The binder covers a surface of a PaaI family thioesterase from Vibrio aestuarianus made up of an N-terminal strand, the loop after it and a neighbouring helix. Every effect on binding described here comes from a calculation on modelled structures, not from an experiment.

Target sequence: MTAQIVATEKMQGYRGVMQGGLISTLHDSAMTHCLFAKDIHAMTAELTVRYLSPVPLYQSLTVETTLIKQKRTIYYLDSSIFCGEQCLSTATAKFMCQGNNEYFKK

Starting design, a 75-residue minibinder: MEKLIFEIFIEYRDKDGRPRYAFIRAFEDEKGERVRVEIRTRYASGNDYRVLRKPFPLISPEELLAISFALAAQQ

Here is the predicted structure of the unmutated complex.
């Protein structure tokens, strides 16, 4: 899955850059809905985000999300955020389908 | 005058492997109290769909991101 986004002042954390929490949300939302588009209904169980460089506002950003593999009810995804050719942030995640609740208790 | 506060273009594969495209734009009203979201989608068959959504209450950037991806995935 690929998305192009332009962030504005509503997404600002530090002056001129996107807030770290929003960067994490961008990764998670893109990955969640990459699965949903494949008719896979899974919840985030683990999300690891690396903040490699500041993510600028007012520039076109590319988000690339890939389903890496599936093992039983666990889906493994990667996500990257670029500005041009420069990778600014990466994420890895595990998503779990309903019925596997090792991480989520009622 | 409404202010463009967000735009995103999303390309992904649906469950059948067909490419799907969504262009989402969000506008904040002059008072900053409401957000209007426009969605334009396109299916791999070349059919072009335009979907106008009702105005939303003021929402957080996190919610706006989540809604954008969800709306694209549902088209």
């Amino acid at each position: 899955m690929t998305a192009q986004i332009v962030a504005t002042e509503k997404m600002q954390g530090y002056r001129g850059v996107m807030q770290g929490g929003l960067i994490s949300t961008l990764h998670d939302s893109a990955m969640t809905h990459c699965l949903f588009a494949k008719d896979i209904h899974a919840m985030t169980a683990e999300l690891t985000v690396r903040y490699l460089s500041p993510v600028p506002l007012y520039q076109s950003l590319t988000v690339e999300t890939t389903l890496i593999k599936q093992k039983r009810t666990i889906y493994y995804l990667d996500s990257s955020i670029f500005c041009g050719e420069q990778c600014l942030s990466t994420a890895t995640a595990k998503f779990m389908c309903q019925g596997n609740n090792e991480y989520f208790k009622k | 005058m409404e202010k463009l506060i967000f735009e995103i273009f999303i390309e992904y594969r649906d469950k059948d492997g067909r490419p799907r495209y969504a262009f989402i734009r969000a506008f904040e009203d002059e008072k900053g109290e409401r957000v209007r979201v426009e969605i334009r989608t396109r299916y791999a068959s070349g059919n072009d769909y335009r979907v106008l959504r009702k105005p939303f209450p003021l929402i957080s950037p996190e919610e706006l991101l989540a809604i954008s991806f969800a709306l694209a995935a549902q088209q």

In the starting model, the binder's first strand pairs with the target's strand, and its helix lies against the target's helix. Each round edits the working design, meaning the best design so far, and is compared with it.

Round 1 edits the binder's helix: Pro61 to Trp and Phe69 to Asn. The proline rests on target Leu22, and the phenylalanine sits among target Met1, Ala3, Leu26, Ser29, Ala30 and His33. The predicted effect on binding is unfavorable. The variant cannot be placed reliably on the target, so its contacts are unknown. A small polar amide probably fills this largely nonpolar site poorly, though the bulky tryptophan may also contribute.

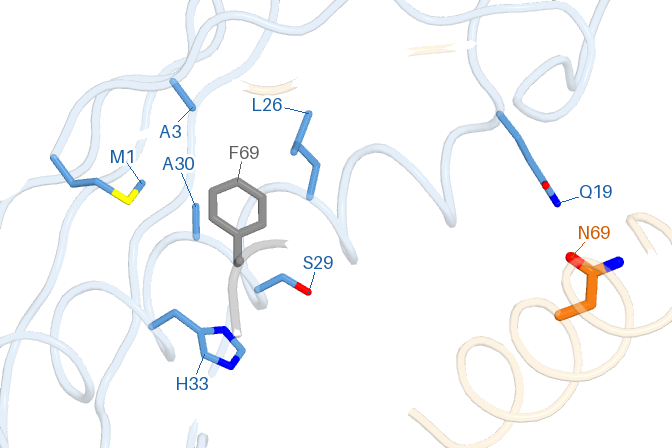
Phe69 to Asn, overlaid on the earlier pose, with the old side chain gray, the new one orange and target residues, including Met1, Leu26 and His33, blue. Throughout, dashed lines are the polar contacts of just the one model drawn; the text follows the consensus of the predictions, so the two can differ.

Round 2 combines Ile8 to Val, Glu62 to Val and Phe69 to Asn. Besides the phenylalanine's site, this involves the isoleucine's contact with target Ala3 and Ile5 and the glutamate's with target Leu22 and Thr25. The set is predicted to be detrimental to binding, and no dependable complex emerges. Suspicion falls on the recurring asparagine, but neither round isolates it.

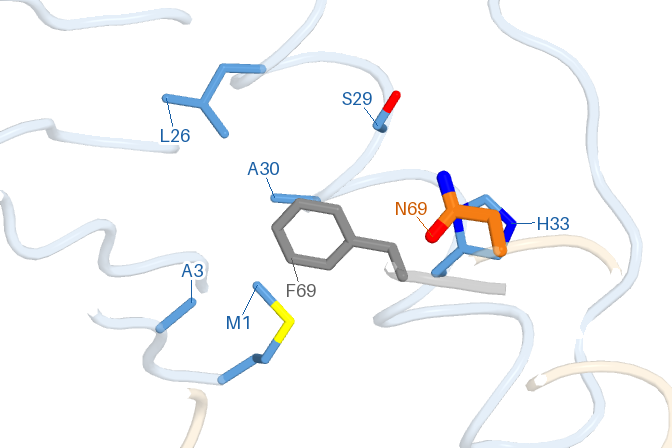
Phe69 to Asn, overlaid on the earlier pose among target Met1, Ala3, Leu26 and His33.

Round 3 tries Glu7 to Phe and Glu28 to Tyr. Binder Glu7 shares a backbone hydrogen bond with target Val6, while binder Glu28, on the second strand, forms a salt bridge with target Lys10. By the calculation, this is probably a worse binder. Its placement is uncertain, but tyrosine lacks the charge for a salt bridge, which may be part of the cost.

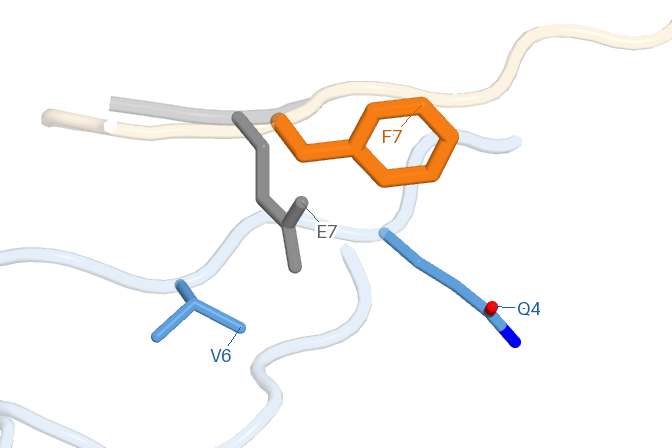
Glu7 to Phe, overlaid on the earlier pose beside target Gln4 and Val6.

Round 4 changes Lys3 to Tyr and Glu28 to Met, replacing the salt-bridge partners of Glu9 and Lys10, respectively, in the target's loop. In the model, the variant performs worse than the working design and finds no clear position. Removing both charges plausibly loosens this end of the interface.

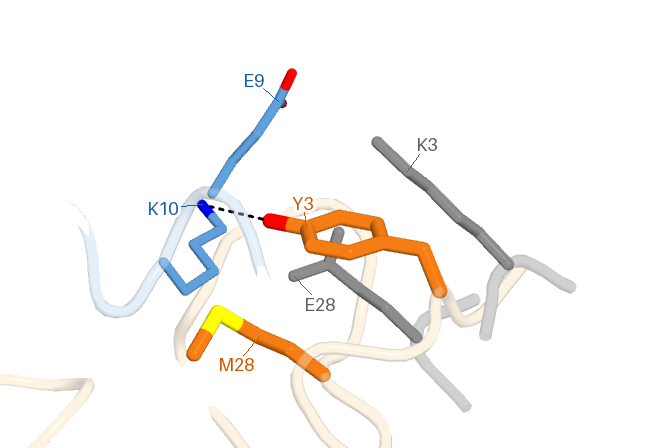
Lys3 to Tyr and Glu28 to Met, with target Glu9 and Lys10.

Round 5 brings Phe6 to Asp, Asp14 to Val and Leu65 to Arg. On the binder's first strand, the phenylalanine contacts target Ile5 and Met11 and the aspartate grazes target Ala37. From the helix, the leucine meets target Met11, Leu22 and Leu26. Predicted binding weakens, with no trustworthy arrangement to inspect. Burying a charge means stripping away its water, so two new charges on a greasy patch are a likely cause.

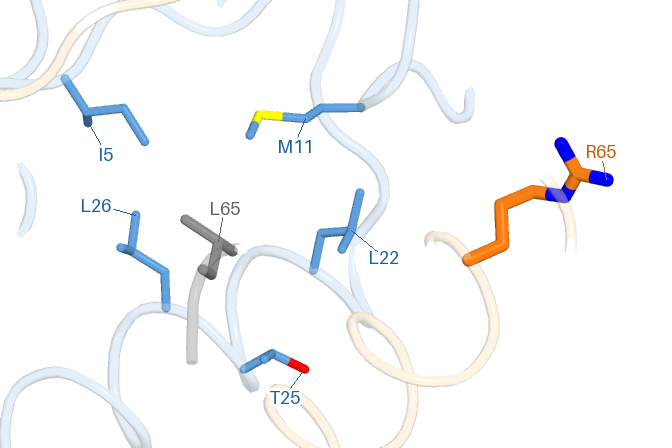
Leu65 to Arg, overlaid on the earlier pose near target Met11, Leu22 and Leu26.

Round 6 pairs Glu62 to Arg with Leu65 to Ser. Both old side chains touch target Leu22, the glutamate also reaching target Thr25 and the leucine target Met11 and Leu26. The computed result is worse than for the working design, which is still the starting sequence. The new contacts are unresolved, but serine is probably too short and polar to stand in for leucine.

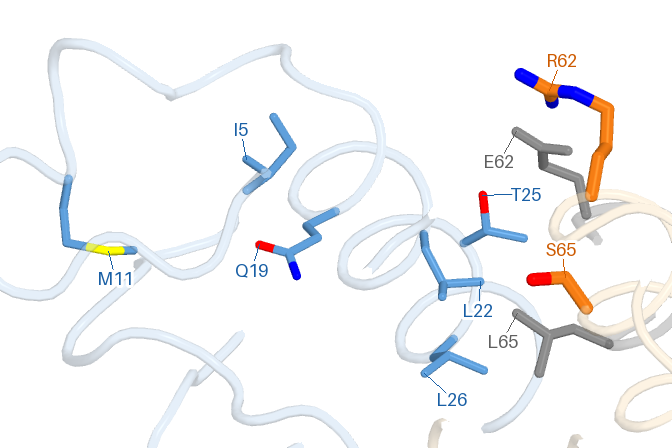
Glu62 to Arg and Leu65 to Ser, with target Met11, Leu22, Thr25 and Leu26.

Round 7 introduces Glu7 to Ala, Phe9 to Arg and Arg42 to Lys. The first two positions pair through the backbone with target Val6 and Gln4, while the third, on the binder's third strand, has no consistent target contact. The predicted effect on binding is strongly favorable, and all three edits enter the working design.

Both backbone bonds persist, and binder Lys42 still makes no regular contact. Farther along the strand, binder Ile5 gains a backbone-to-backbone hydrogen bond with target Thr8, and binder Leu4 both touches and hydrogen-bonds to that threonine. Binder Ile10 loses its contact with target Ala3. More extensive strand pairing may explain the gain, although the contacts do not reveal which edit brings it about.

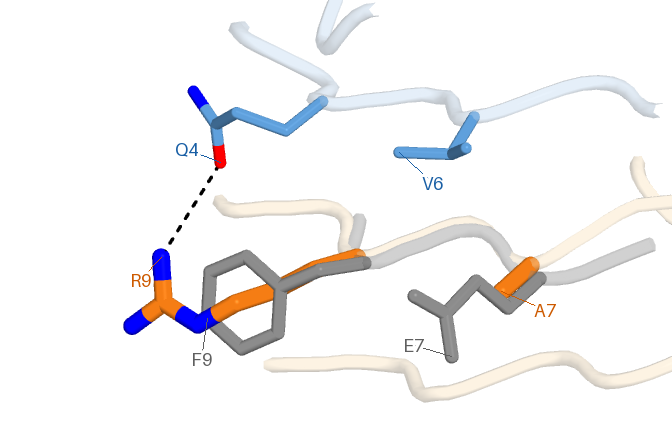
Glu7 to Ala and Phe9 to Arg, opposite target Val6 and Gln4.

Round 8 tests Lys3 to Glu and Gln74 to Leu. In the new working design, binder Lys3 lies against the like-charged target Lys10, and binder Gln74, near the helix end, brushes target Phe36. The pair is expected to be detrimental to binding and is dropped. The glutamate does form a salt bridge with that lysine, and the leucine settles against the aromatic ring, but binder Ala70 loses its own contact with the ring. Whether that loss explains the result is unclear: attractive local contacts need not add up to a better interface.

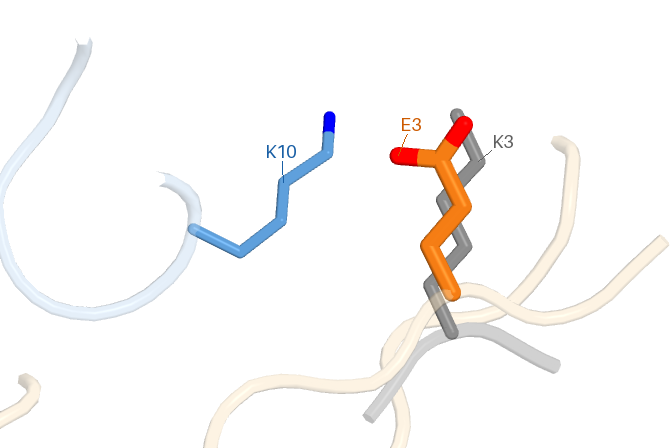
Lys3 to Glu beside target Lys10.

Round 9 changes Glu11 to Arg, Ala66 to Leu and Ala70 to Glu. The glutamate's backbone bonds to target Thr2, while in the binder's helix Ala66 skims target Ser29 and Ala70 rests on target Phe36. The prediction is for a much worse binder, with no convincing fit. Leucine may crowd the two helices, or a carboxylate may be a poor neighbour for the aromatic ring.

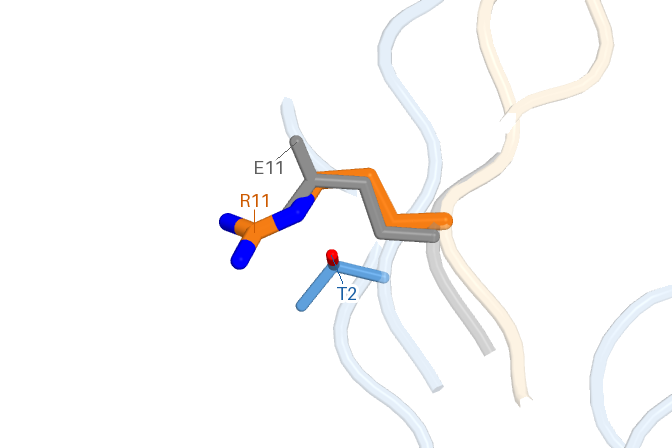
Glu11 to Arg beside target Thr2.

Round 10 edits the first strand with Ala7 to Lys and Ile10 to Lys. The alanine pairs with target Val6, and the isoleucine now leans on target Met1 and His33. The modelled variant performs far worse than the working design, and its position is undetermined. Isoleucine is nonpolar and favors strands, so replacing it could harm both packing and pairing, though the other lysine may share the blame.

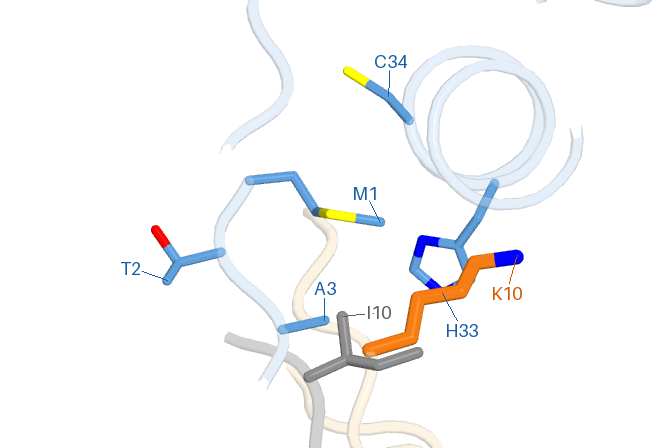
Ile10 to Lys, overlaid on the earlier pose near target Met1, Ala3 and His33.

Round 11 applies Ala7 to Leu, opposite target Val6, and Glu28 to Arg, at the salt bridge with target Lys10. Computed binding weakens sharply. No reliable structure results, but reversing the charge would be expected to turn an attraction into a repulsion. The leucine's part cannot be separated out.

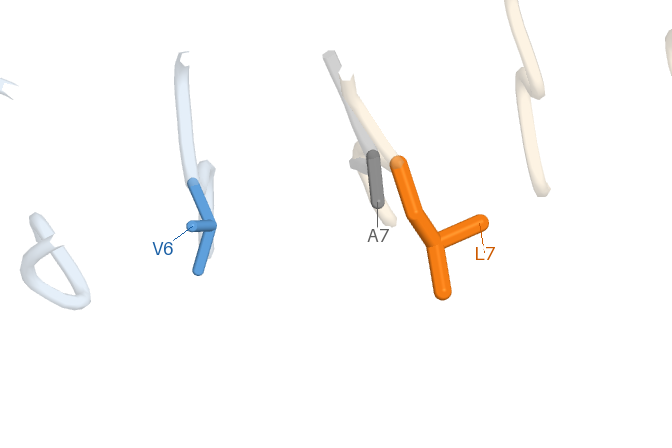
Ala7 to Leu, overlaid on the earlier pose beside target Val6.

Round 12 combines Ala7 to Glu, again opposite target Val6, with Leu65 to Ile and Phe69 to Leu. Binder Leu65 touches target Met11 and Leu26, and binder Phe69 spans target Met1, Leu26, Ser29, Ala30 and His33. Against the working design, the prediction is far worse, and the contacts cannot be read. Both helix edits stay nonpolar, so shape may matter there, but the restored glutamate could also be undoing the gain of round 7.

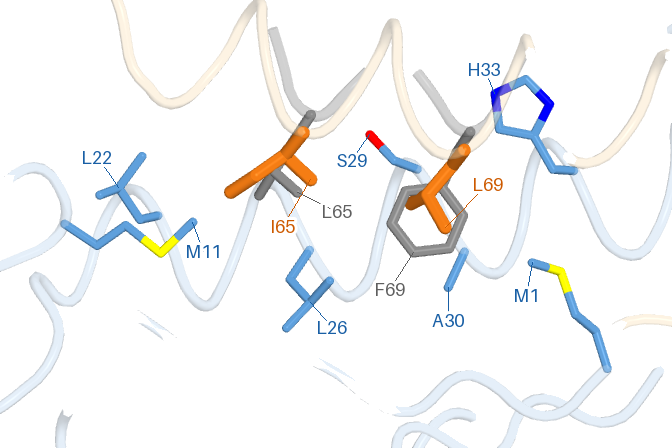
Leu65 to Ile and Phe69 to Leu, with target Met1, Met11, Leu26 and His33.

Round 13 tries Phe6 to Asp, Arg9 to Met and Ala72 to Lys. The phenylalanine lies on target Met11, the arginine pairs with target Gln4, and the alanine, in the helix, just reaches target His33. The predicted effect is strongly unfavorable, with no well-defined complex. As in round 5, an aspartate facing a nonpolar methionine is one plausible cause.

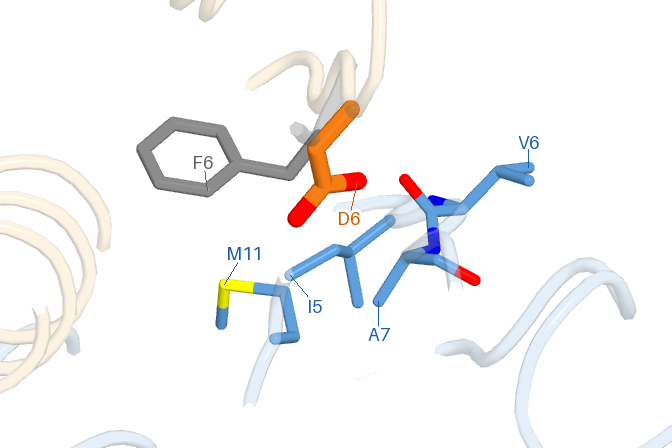
Phe6 to Asp, overlaid on the earlier pose near target Ile5 and Met11.

Round 14 makes two helix edits, Leu65 to Phe and Gln74 to Arg. The leucine contacts target Met11 and Leu26, and the glutamine lightly touches target Phe36. Together the edits are predicted to be highly detrimental to binding. The new ring reaches target Ile5, Leu22, Thr25 and Leu26, while the arginine finds no lasting partner. Binder Ile8 and Ala73 pick up target Ala3 and Ala37, respectively, but the links to target Thr8 gained in round 7 disappear. The larger ring may shift the binder at the expense of strand pairing.

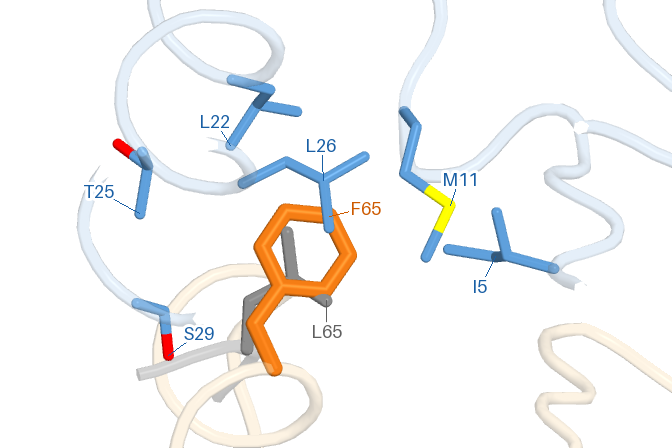
Leu65 to Phe among target Ile5, Leu22, Thr25 and Leu26.

Round 15 pairs Ile8 to Val with Asp14 to Phe. The isoleucine sits against target Ile5, and the aspartate makes glancing contact with target Ala37. This is probably a much worse binder, according to the model, which cannot position it with confidence. Valine may leave a gap, or the phenylalanine may disturb the end of the binder's strand.

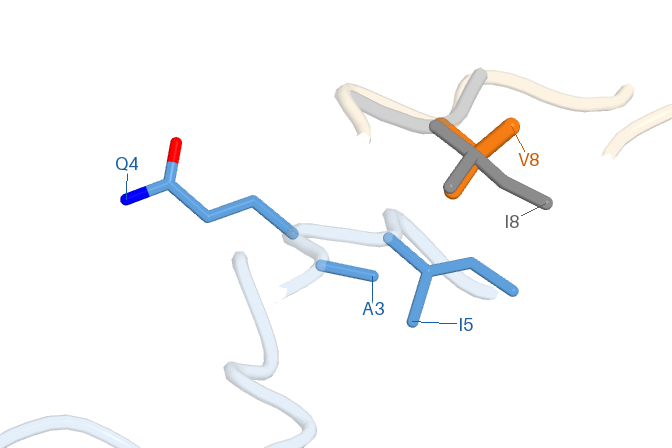
Ile8 to Val, with target Ala3, Gln4 and Ile5.

Round 16 brings Leu4 to Gln, Arg9 to Ser and Phe69 to Thr. The leucine touches and hydrogen-bonds to target Thr8, the arginine pairs with target Gln4, and the phenylalanine occupies its site around target Leu26 and His33. The variant is predicted to perform far worse than the working design, and its binding geometry is unclear. Loss of the large ring is again a reasonable suspect, again in company with other edits.

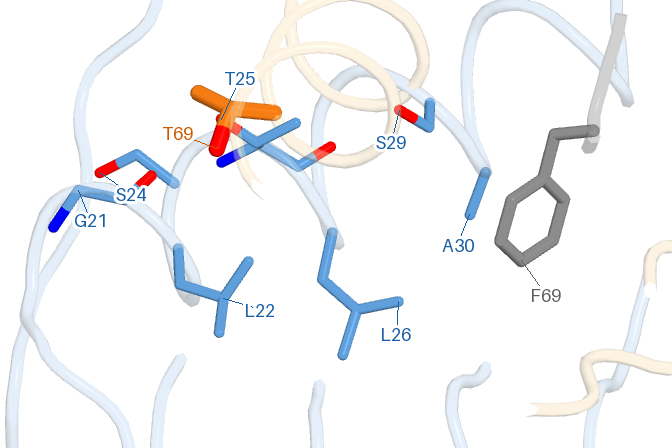
Phe69 to Thr, overlaid on the earlier pose with target Thr25, Leu26, Ser29 and Ala30.

Round 17 changes Glu62 to Ala and Ala70 to Ile. The glutamate lies against target Leu22 and Thr25, and the old alanine against target Phe36. Predicted binding improves, and both edits are carried forward.

Binder Ala62 keeps only target Thr25, whereas binder Ile70 reaches target Thr32 as well as Phe36. Binder Leu65 gains target Thr25, and target Met11 loses contact with binder Ile5, Pro61 and Leu65. The isoleucine plausibly fills space between the helices, and the alanine may avoid the cost of a partly buried charge. Either or both could be responsible.

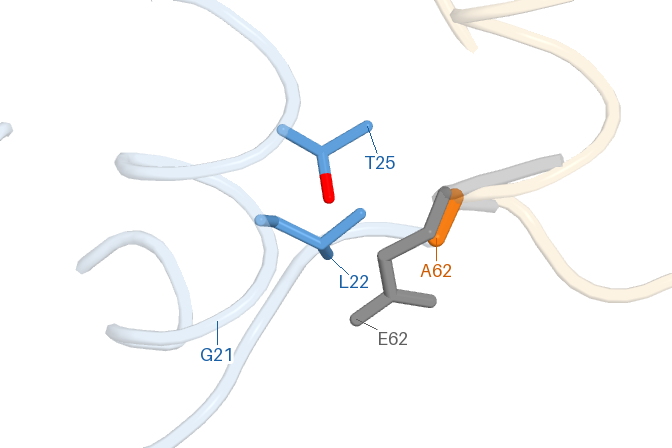
Glu62 to Ala near target Gly21, Leu22 and Thr25.

Round 18 tests Ile8 to Phe, Glu11 to Leu and Gln74 to Ile. The old residues respectively contact target Ile5, pair with target Thr2 and graze target Phe36. The computed result is far worse than for the updated working design. Without a credible complex the cause is open, though an aromatic ring may be too large for the space at binder position 8.

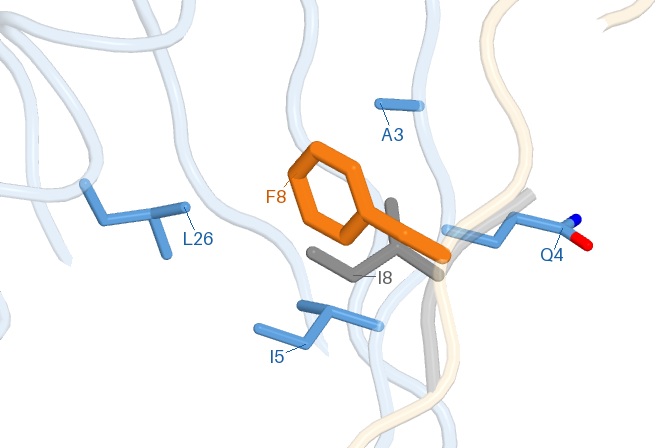
Ile8 to Phe, with target Ala3, Ile5 and Leu26.

Round 19 combines Glu11 to Arg with Pro55 to Thr. The glutamate shares a backbone hydrogen bond with target Thr2, and the proline, on the binder's fourth strand, has no stable target contact. The predicted effect on binding is about neutral, so the working design stays. The arginine keeps the backbone bond and the threonine finds no regular partner. Binder Gln74 now rests on target Phe36, and the charges of binder Lys3 and target Lys10 are no longer close. Position 11 probably tolerates the reversal because its contact uses the backbone, which points to the helix edits as the likelier trouble in round 9.

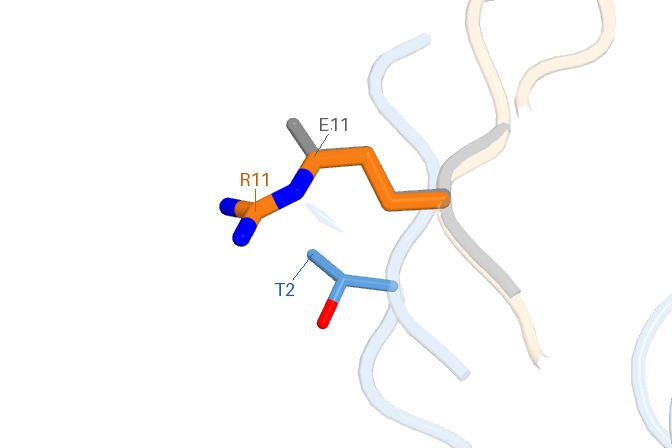
Glu11 to Arg opposite target Thr2.

The best design overall is that of round 17, which is predicted to bind far better than the start. It carries Glu7 to Ala, Phe9 to Arg, Arg42 to Lys, Glu62 to Ala and Ala70 to Ile.

Final sequence: MEKLIFAIRIEYRDKDGRPRYAFIRAFEDEKGERVRVEIRTKYASGNDYRVLRKPFPLISPAELLAISFILAAQQ

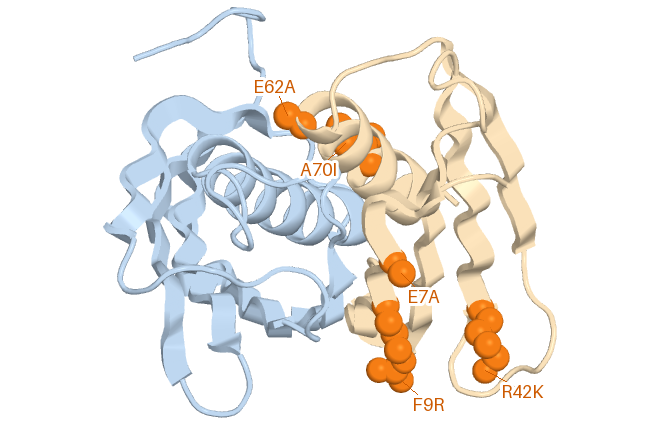
The final complex, with the target pale blue, the binder pale orange and the side chains that differ from the start as orange spheres.

The predictions favor a binder that pairs along the target's N-terminal strand, with binder positions 5, 7, 9 and 11 bonding to the backbone of target Thr8, Val6, Gln4 and Thr2. The favored strand has a small alanine at 7, an arginine at 9, and Phe6, Ile8 and Ile10 to cover target Met11, Ile5 and Met1. On the flanks, acidic binder Glu28 meets target Lys10, and binder Tyr12 and Lys15 hold the region around target Ala37.

On the binder's helix, they favor nonpolar side chains sized to their sites: alanine at 62, leucine at 65, phenylalanine at 69 between target Leu26 and His33, and isoleucine at 70 against target Thr32 and Phe36. Because every round changes several residues, each preference is an inference. The changes to avoid, by these predictions, are charged or small polar residues at the nonpolar contacts, loss of the ring at 69 or the acid at 28, and added bulk that costs strand pairing.